# A helical minibinder against an AraC/XylS-type helix-turn-helix domain

The target is an HTH araC/xylS-type domain-containing protein from Acidobacteriota, and the sequence here may be just one domain of it. Its binding site is mostly helical, with a stretch of aromatic and aliphatic side chains accompanied by some polar and charged ones.

Target sequence: MHERVANPWTVENMAASAGMSRSAFALRFKELLGETPLGYLTNWQMHTATGLLREDNRKLFEVARSVGYDSDAAFSKAFKRVLGMAPKAYRRSVAEAPGS

Starting binder sequence: MSESRAEREAREELGILSVVHGIGFNQRAALAKGPDEREELREEHERGMRRARRRVALRLLRALR

Co-folded model of the target and the binder:
Amino acid sequence: MHERVANPWTVENMAASAGMSRSAFALRFKELLGETPLGYLTNWQMHTATGLLREDNRKLFEVARSVGYDSDAAFSKAFKRVLGMAPKAYRRSVAEAPGS
Amino acid sequence: MSESRAEREAREELGILSVVHGIGFNQRAALAKGPDEREELREEHERGMRRARRRVALRLLRALR
């Protein structure tokens, strides 16, 4: 049975959408894109989150949910790993920078 | 008649590209501020997919000639 959750992509539903097994999908995806499916998704989610942090006064947990994270802690950890700083620090840094 | 290796690889590439485009579209469309912005994003998504399909189709035709 496929699982189509309300919003977020998973590696399993990505593979199903492509008509491939999970292992074949992951291998071929890395060959074509140069990164893993989960890594690609995570980078995209964090990029989207930076936009929301600049242009939206949503609470951080709302930003996390908007990009597919159920856990504030997991979101903050992934964001810091990808962006080099916590989401709250990022929001403050762009509010102080001219034209960013 | 079974699918050739070239046909299978093209189909897999298109499936993966569709996922890649879908990730971008879903993130932006889910955050769109209204139906006009969502429709504009959908049109951009469809244009991107048409370009990808054309590129892969042309490569496949050359491989099968």

The binder meets this site with its first helix. Near the start of that helix, Glu12, Glu13 and Ile16 lie over target Met20, Arg28 and Leu32. In the middle, binder Val19, Val20 and Ile23 cover a surface that includes target Phe25, Phe29, Tyr40 and Trp44. Farther along, binder Gln27 and Leu31 reach the area around target Thr48 and Val67.

All structures and effects on binding described here come from computational prediction, not from experiments. Each trial alters the working design, the best one so far, and substitutions are carried forward only when the trial improves on it.

## The middle of the binding helix

Trial 1 changes binder isoleucine 23 to glutamate, and predicted binding is greatly reduced. Ile23 nestles among target Trp9, Met14, Tyr40, Leu41 and Trp44, whereas the glutamate variant cannot be placed reliably on the target. The likely reason is the cost of stripping water from a carboxylate and burying it among largely nonpolar groups.

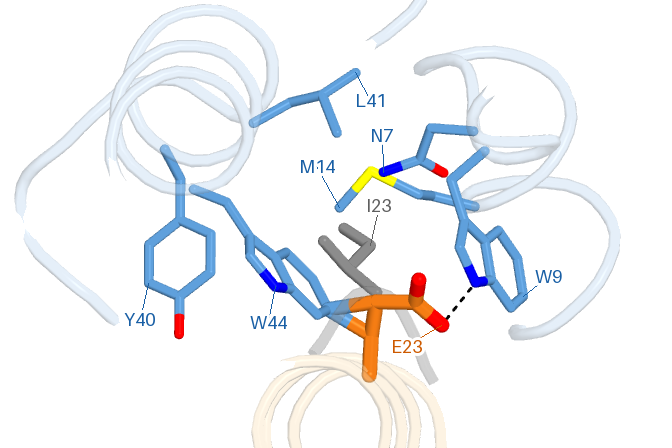
Binder isoleucine 23 (old side chain, gray) to glutamate (new side chain, orange), with target residues in blue, including Trp9, Tyr40 and Trp44. Only one of the repeated predictions is pictured each time, with dashes for its possible hydrogen bonds; the description keeps to bonds found in a majority of the models.

In trial 2, isoleucine 23 to valine leaves predicted binding essentially unchanged. Valine keeps target Trp9, Tyr40 and Trp44 but no longer reaches Met14 or Leu41. Meanwhile binder Val19 picks up target Ser17 and Ala18, and the backbone of binder Val20 hydrogen-bonds to target Tyr40. These adjustments may offset the missing carbon. Ile23 stays.

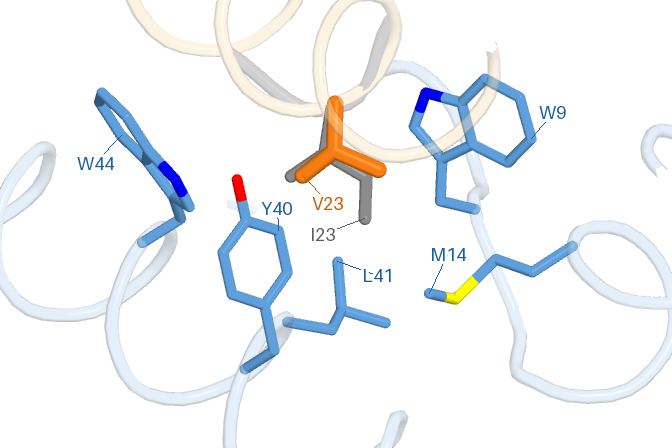
Binder isoleucine 23 to valine, among target Trp9, Met14, Tyr40, Leu41 and Trp44.

Trial 3 combines isoleucine 23 to tryptophan with binder arginine 28 to phenylalanine, and the modelled interface deteriorates sharply. Binder Arg28 only grazes target Trp44, while Ile23 is closely surrounded. The variant has no dependable bound arrangement. An indole ring may well overfill the space at position 23, but the two substitutions cannot be judged separately.

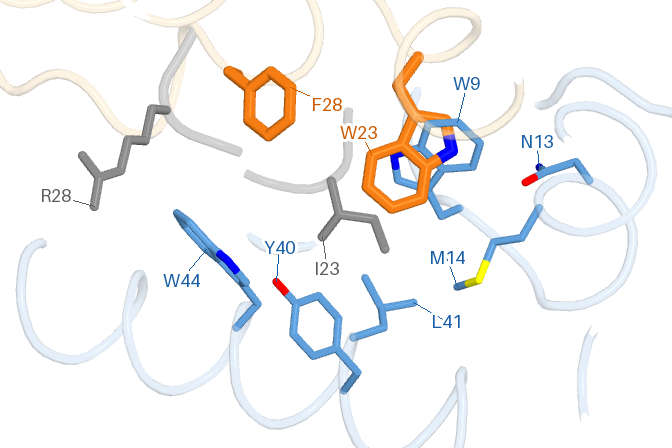
Binder isoleucine 23 to tryptophan and arginine 28 to phenylalanine, overlaid on the earlier pose near target Trp9, Tyr40 and Trp44.

With binder valine 19 to leucine in trial 4, the modelled interaction gets weaker. Valine rests against target Met14 and Phe25; leucine keeps both and adds Trp9. The contacts do not explain the loss, and they show that touching more of the target need not help.

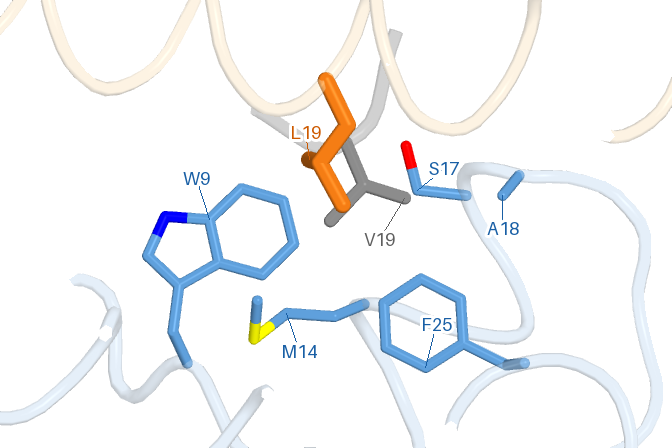
Binder valine 19 to leucine, beside target Trp9, Met14 and Phe25.

## The early turns, facing target Arg28 and Leu32

Trial 5 changes binder isoleucine 16 to phenylalanine and glycine 24 to arginine. Predicted binding is strongly reduced. Ile16 fits between target Met20, Phe25, Arg28, Phe29 and Leu32, while Gly24 has only marginal contact with target Trp44. No clear docking position emerges for the variant. Crowding by the rigid ring is plausible, although this trial alone cannot exclude an effect of the arginine.

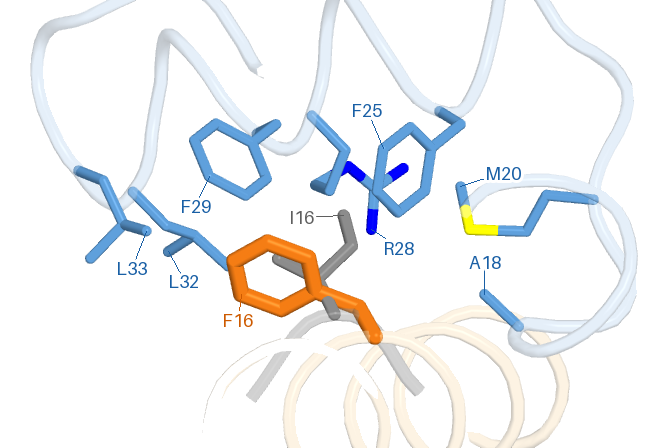
Binder isoleucine 16 to phenylalanine, with target Met20, Phe25, Arg28, Phe29 and Leu32.

In trial 6, binder glutamate 9 to aspartate and glutamate 13 to alanine make the modelled interaction much weaker. Glu9 just brushes target Arg28, and Glu13 lies against target Leu32. The variant's placement is too uncertain to assign new contacts. Shortening both side chains could uncover the leucine and withdraw negative charge from around the arginine, but neither substitution is isolated.

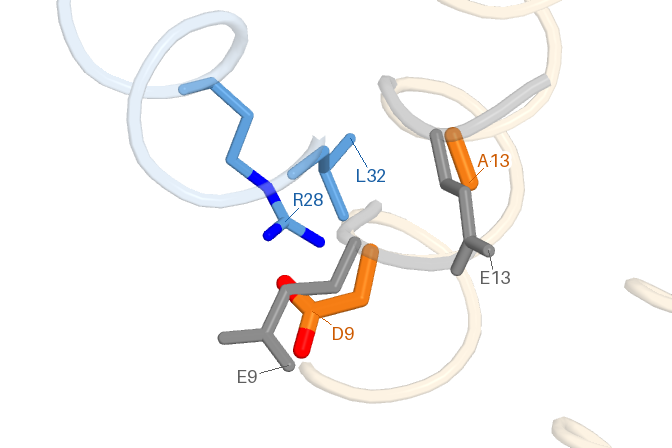
Binder glutamate 9 to aspartate and glutamate 13 to alanine, overlaid on the earlier pose beside target Arg28 and Leu32.

Trial 7 makes the substitution isoleucine 16 to phenylalanine alone, and the modelled interface deteriorates severely. The fit of binder Ile16 against target Phe25, Phe29 and their neighbours gives way to a complex that cannot be modelled with confidence. Phenylalanine is therefore enough to produce a loss like that of trial 5. A pocket lined with aromatic rings does not necessarily have room for another.

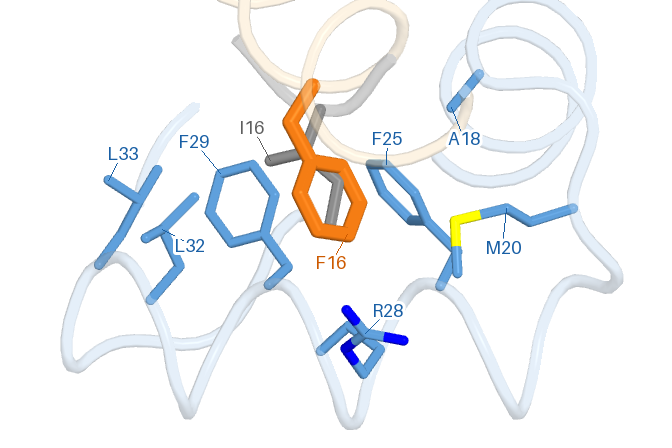
Binder isoleucine 16 to phenylalanine, near target Phe25, Phe29, Leu32 and Leu33.

Trial 8 pairs binder glutamate 9 to asparagine with glutamate 13 to isoleucine, and predicted binding is greatly reduced. Both acids near target Arg28 and Leu32 are removed, and no trustworthy pose remains. Isoleucine might seem a natural partner for leucine, so the result suggests that charge or side-chain flexibility matters here, without revealing which position is responsible.

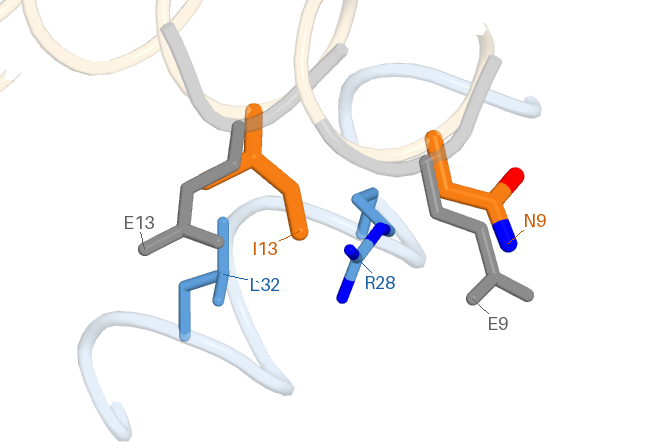
Binder glutamate 9 to asparagine and glutamate 13 to isoleucine, superimposed on the earlier pose with target Arg28 and Leu32.

## The far turns, facing target Thr48

In trial 9, binder alanine 30 to leucine greatly improves predicted binding. Alanine makes no consistent contact, whereas leucine reaches target Thr48 and Val67. Neighbouring binder Leu31 also gains contact with target Gly51. The longer side chain probably buries the methyl groups of the threonine and valine, securing this end of the helix. Leu30 joins the working design.

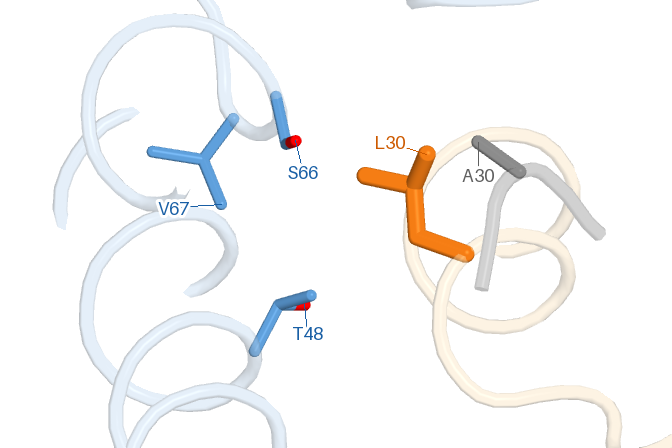
Binder alanine 30 to leucine, with the old binder laid onto the new pose near target Thr48, Ser66 and Val67.

Trial 10 changes binder glutamine 27 to threonine, and the modelled interface deteriorates. In the working design, Gln27 now lies along target Trp44, Gln45 and Thr48 and hydrogen-bonds to Thr48. Threonine keeps such a bond but loses Gln45, and binder Leu30 loses target Val67. Retaining a hydrogen bond apparently does not make up for disturbed packing nearby.

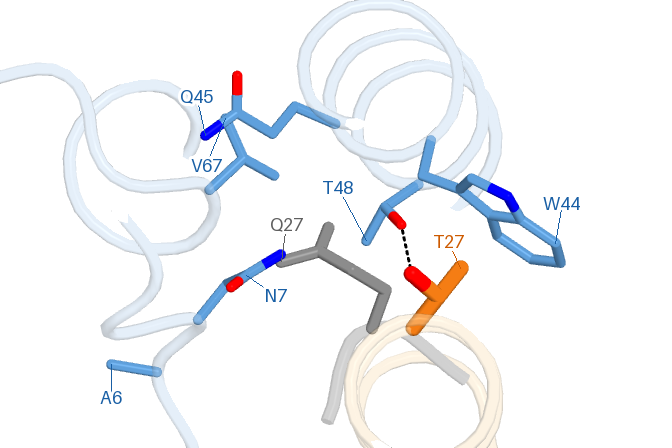
Binder glutamine 27 to threonine, with target Trp44, Gln45, Thr48 and Val67.

When trial 11 changes binder glycine 15 to valine and leucine 30 to glutamine, the modelled interaction gets far weaker. Beforehand, Gly15 skims target Ala18 and Leu30 covers target Thr48 and Val67; afterwards, the binder has no well-defined position. A polar amide may suit the leucine's patch poorly, valine may crowd Ala18, or both may contribute.

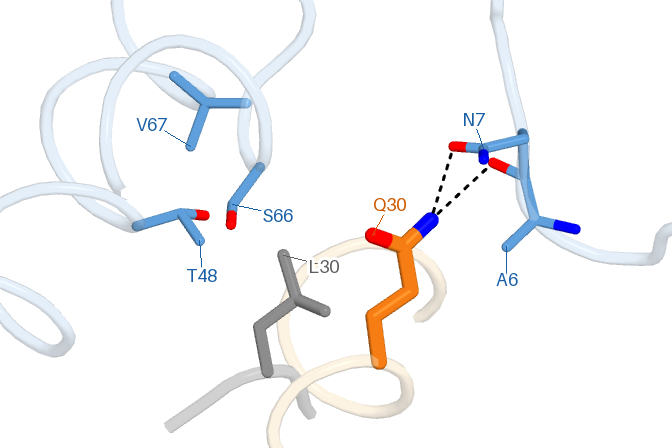
Binder leucine 30 to glutamine, near target Thr48, Ser66 and Val67.

Trial 12, binder leucine 31 to tyrosine, sharply reduces predicted binding. Tyrosine retains the leucine's contacts with target Thr48, Gly51 and Leu52 and adds hydrogen bonds to the backbone of Thr48 and Gly51. However, binder Leu30 parts from target Val67, as in trial 10. The larger ring may shift this end of the helix at a cost the new bonds cannot repay.

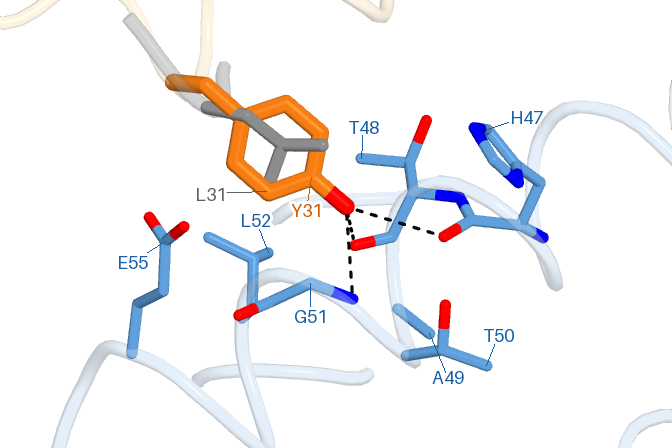
Binder leucine 31 to tyrosine, beside target Thr48, Gly51, Leu52 and Glu55.

## The aromatic surface and its margins

With binder glycine 15 to serine in trial 13, predicted binding is about the same. Serine turns a glancing approach to target Ala18 into a packing contact, and binder Asn26 settles against target Trp9. There seems to be room for a small side chain at this margin, but little to gain from it. The working design keeps Gly15.

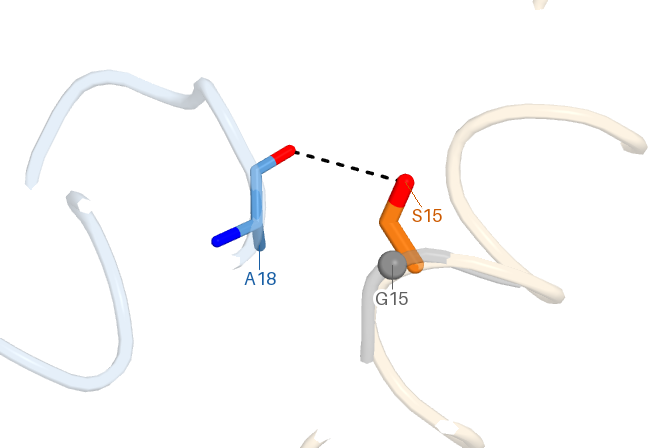
Binder glycine 15 to serine, next to target Ala18.

Trial 14 changes binder isoleucine 16 to valine and asparagine 26 to glutamine, and the modelled interface improves. Val16 gives up target Met20 but keeps Phe25, Arg28, Phe29 and Leu32. Where Asn26 hardly reaches target Trp9, glutamine, one methylene longer, forms a hydrogen bond with it. The gain could come from that bond, from an easier fit at position 16, or from both. The two substitutions enter the working design together.

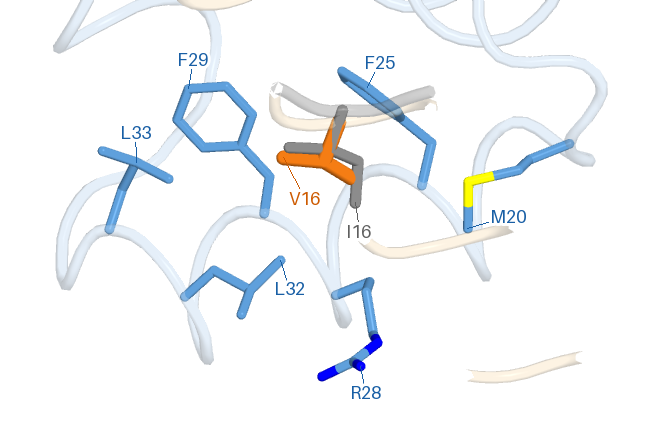
Binder isoleucine 16 to valine, among target Met20, Phe25, Arg28, Phe29 and Leu32.

In trial 15, binder valine 20 to alanine and glutamine 27 to asparagine leave the modelled interaction about as strong as before. Alanine still meets the valine's partners, target Phe29, Leu33 and Tyr40. Asparagine keeps target Trp44 but loses Gln45 and Thr48, including the hydrogen bond. Those contacts thus seem dispensable here, so threonine's penalty in trial 10 may reflect its branched shape more than its shortness. Neither substitution is kept.

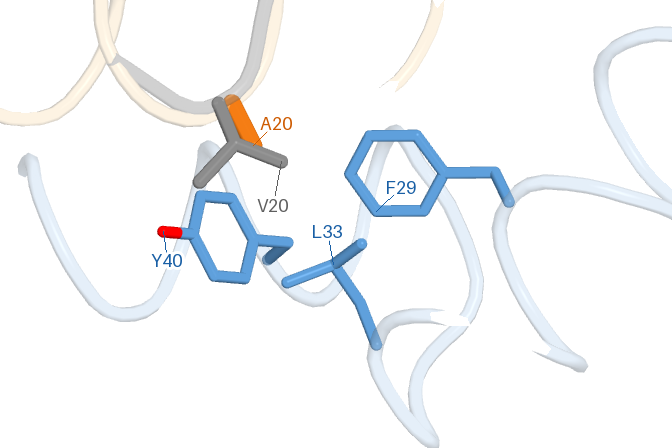
Binder valine 20 to alanine, facing target Phe29, Leu33 and Tyr40.

## The polar rim

Trial 16 changes binder glutamate 9 to serine and glutamate 12 to aspartate, with predicted binding essentially unchanged. In the working design, Glu9 hydrogen-bonds to target Arg28 through its backbone, and Ser9 also bonds to that arginine. Asp12 touches target Met20 just as Glu12 does. The shorter residues appear to do equivalent jobs, and the glutamates stay.

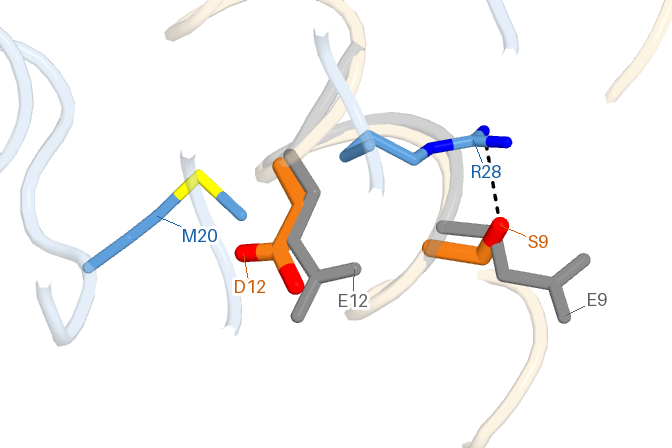
Binder glutamate 9 to serine and glutamate 12 to aspartate, with target Met20 and Arg28.

In trial 17, binder glycine 24 to arginine makes no appreciable difference to predicted binding. Arginine lies against target Trp44, which glycine scarcely reaches, and binder Gln27 gains a hydrogen bond to the backbone of target Val67. Restraining a long, flexible side chain may cancel the benefit. This tolerance fits phenylalanine being the problem in trial 5, although the working design has since changed. Gly24 remains.

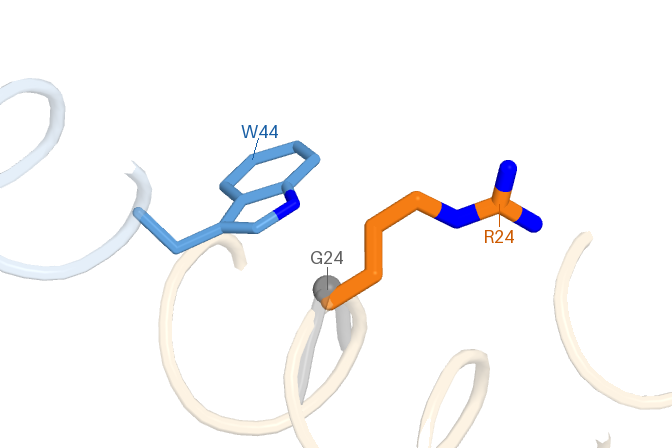
Binder glycine 24 to arginine, beside target Trp44.

Trial 18 changes binder glutamate 13 to tyrosine, and the modelled interaction gets weaker. Despite its size, tyrosine makes only faint contact with target Leu32, against which glutamate packs. The backbone hydrogen bond from binder Glu9 to target Arg28 also disappears. Together with trials 6 and 8, this suggests that a flexible, acidic side chain suits position 13.

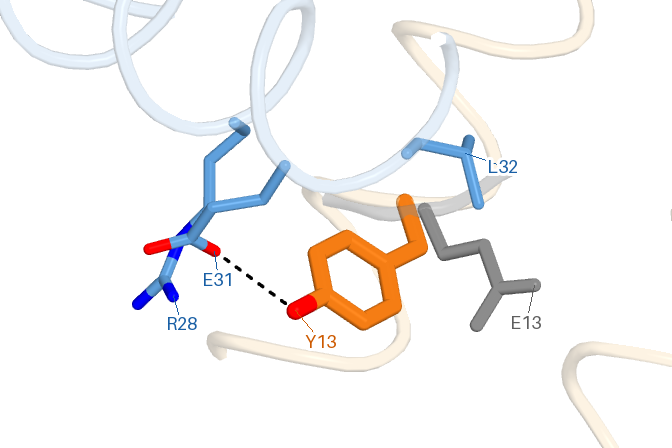
Binder glutamate 13 to tyrosine, near target Arg28, Glu31 and Leu32.

Trial 19 combines binder glutamate 12 to aspartate with glycine 24 to arginine, and predicted binding is practically unchanged. Asp12 preserves the contact with target Met20, and Arg24 adds packing against target Trp44. Binder Ile23 gains target Met14 and binder Gln27 bonds to the backbone of target Val67, but binder Glu9 loses its bond to target Arg28. Gains and losses may balance, and neither substitution is adopted.

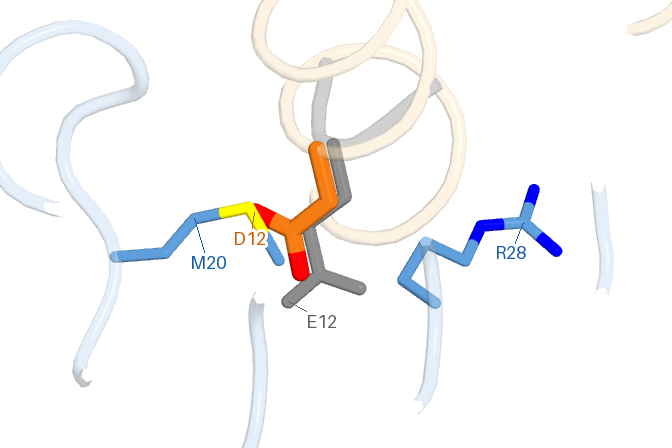
Binder glutamate 12 to aspartate, with target Met20 and Arg28.

## The whole interface

The best design is the one from trial 14, carrying alanine 30 to leucine, isoleucine 16 to valine and asparagine 26 to glutamine. Its predicted binding is greatly improved over the start. The interface is modelled with confidence and extends to a salt bridge between Lys33, in a binder loop, and target Glu55.

Final binder sequence: MSESRAEREAREELGVLSVVHGIGFQQRALLAKGPDEREELREEHERGMRRARRRVALRLLRALR

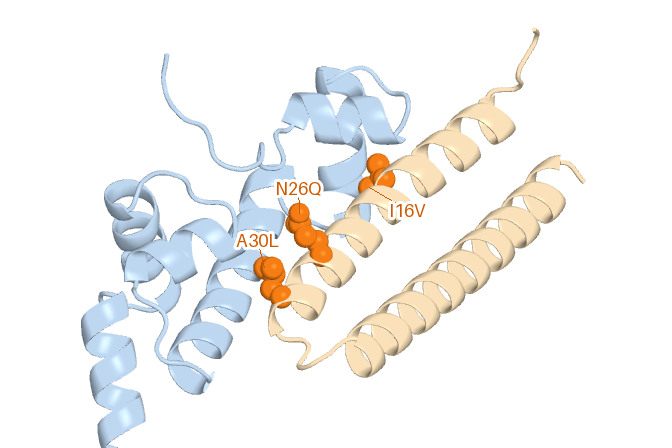
The final complex, with the target pale blue, the binder pale orange and side chains that differ from the start as orange spheres.

The predictions favor a helix that presents compact aliphatic side chains to the target's aromatic surface at binder positions 16, 19, 20 and 23. Valine or isoleucine suits 16 and 23, valine is preferred to leucine at 19, and valine or alanine serves at 20. At the far end they favor leucine at 30, the clearest single gain, against target Thr48 and Val67, with another leucine at 31.

Around this core, the predictions favor binder glutamate at 13 and an amide side chain at 27. Glutamine at 26, reaching target Trp9, is favored in combination with valine at 16. Positions 9, 12, 15 and 24 accept some substitutions without benefit.

On the same computed evidence, the things to avoid are a buried acid at 23, phenylalanine at 16, tyrosine at 13 or 31, and threonine at 27. Tryptophan at 23 and glutamine at 30 are also suspect, though each appears only alongside another substitution. Overall, the predictions favor reaching the nonpolar patch at the far end of the site while keeping the central side chains modest in size.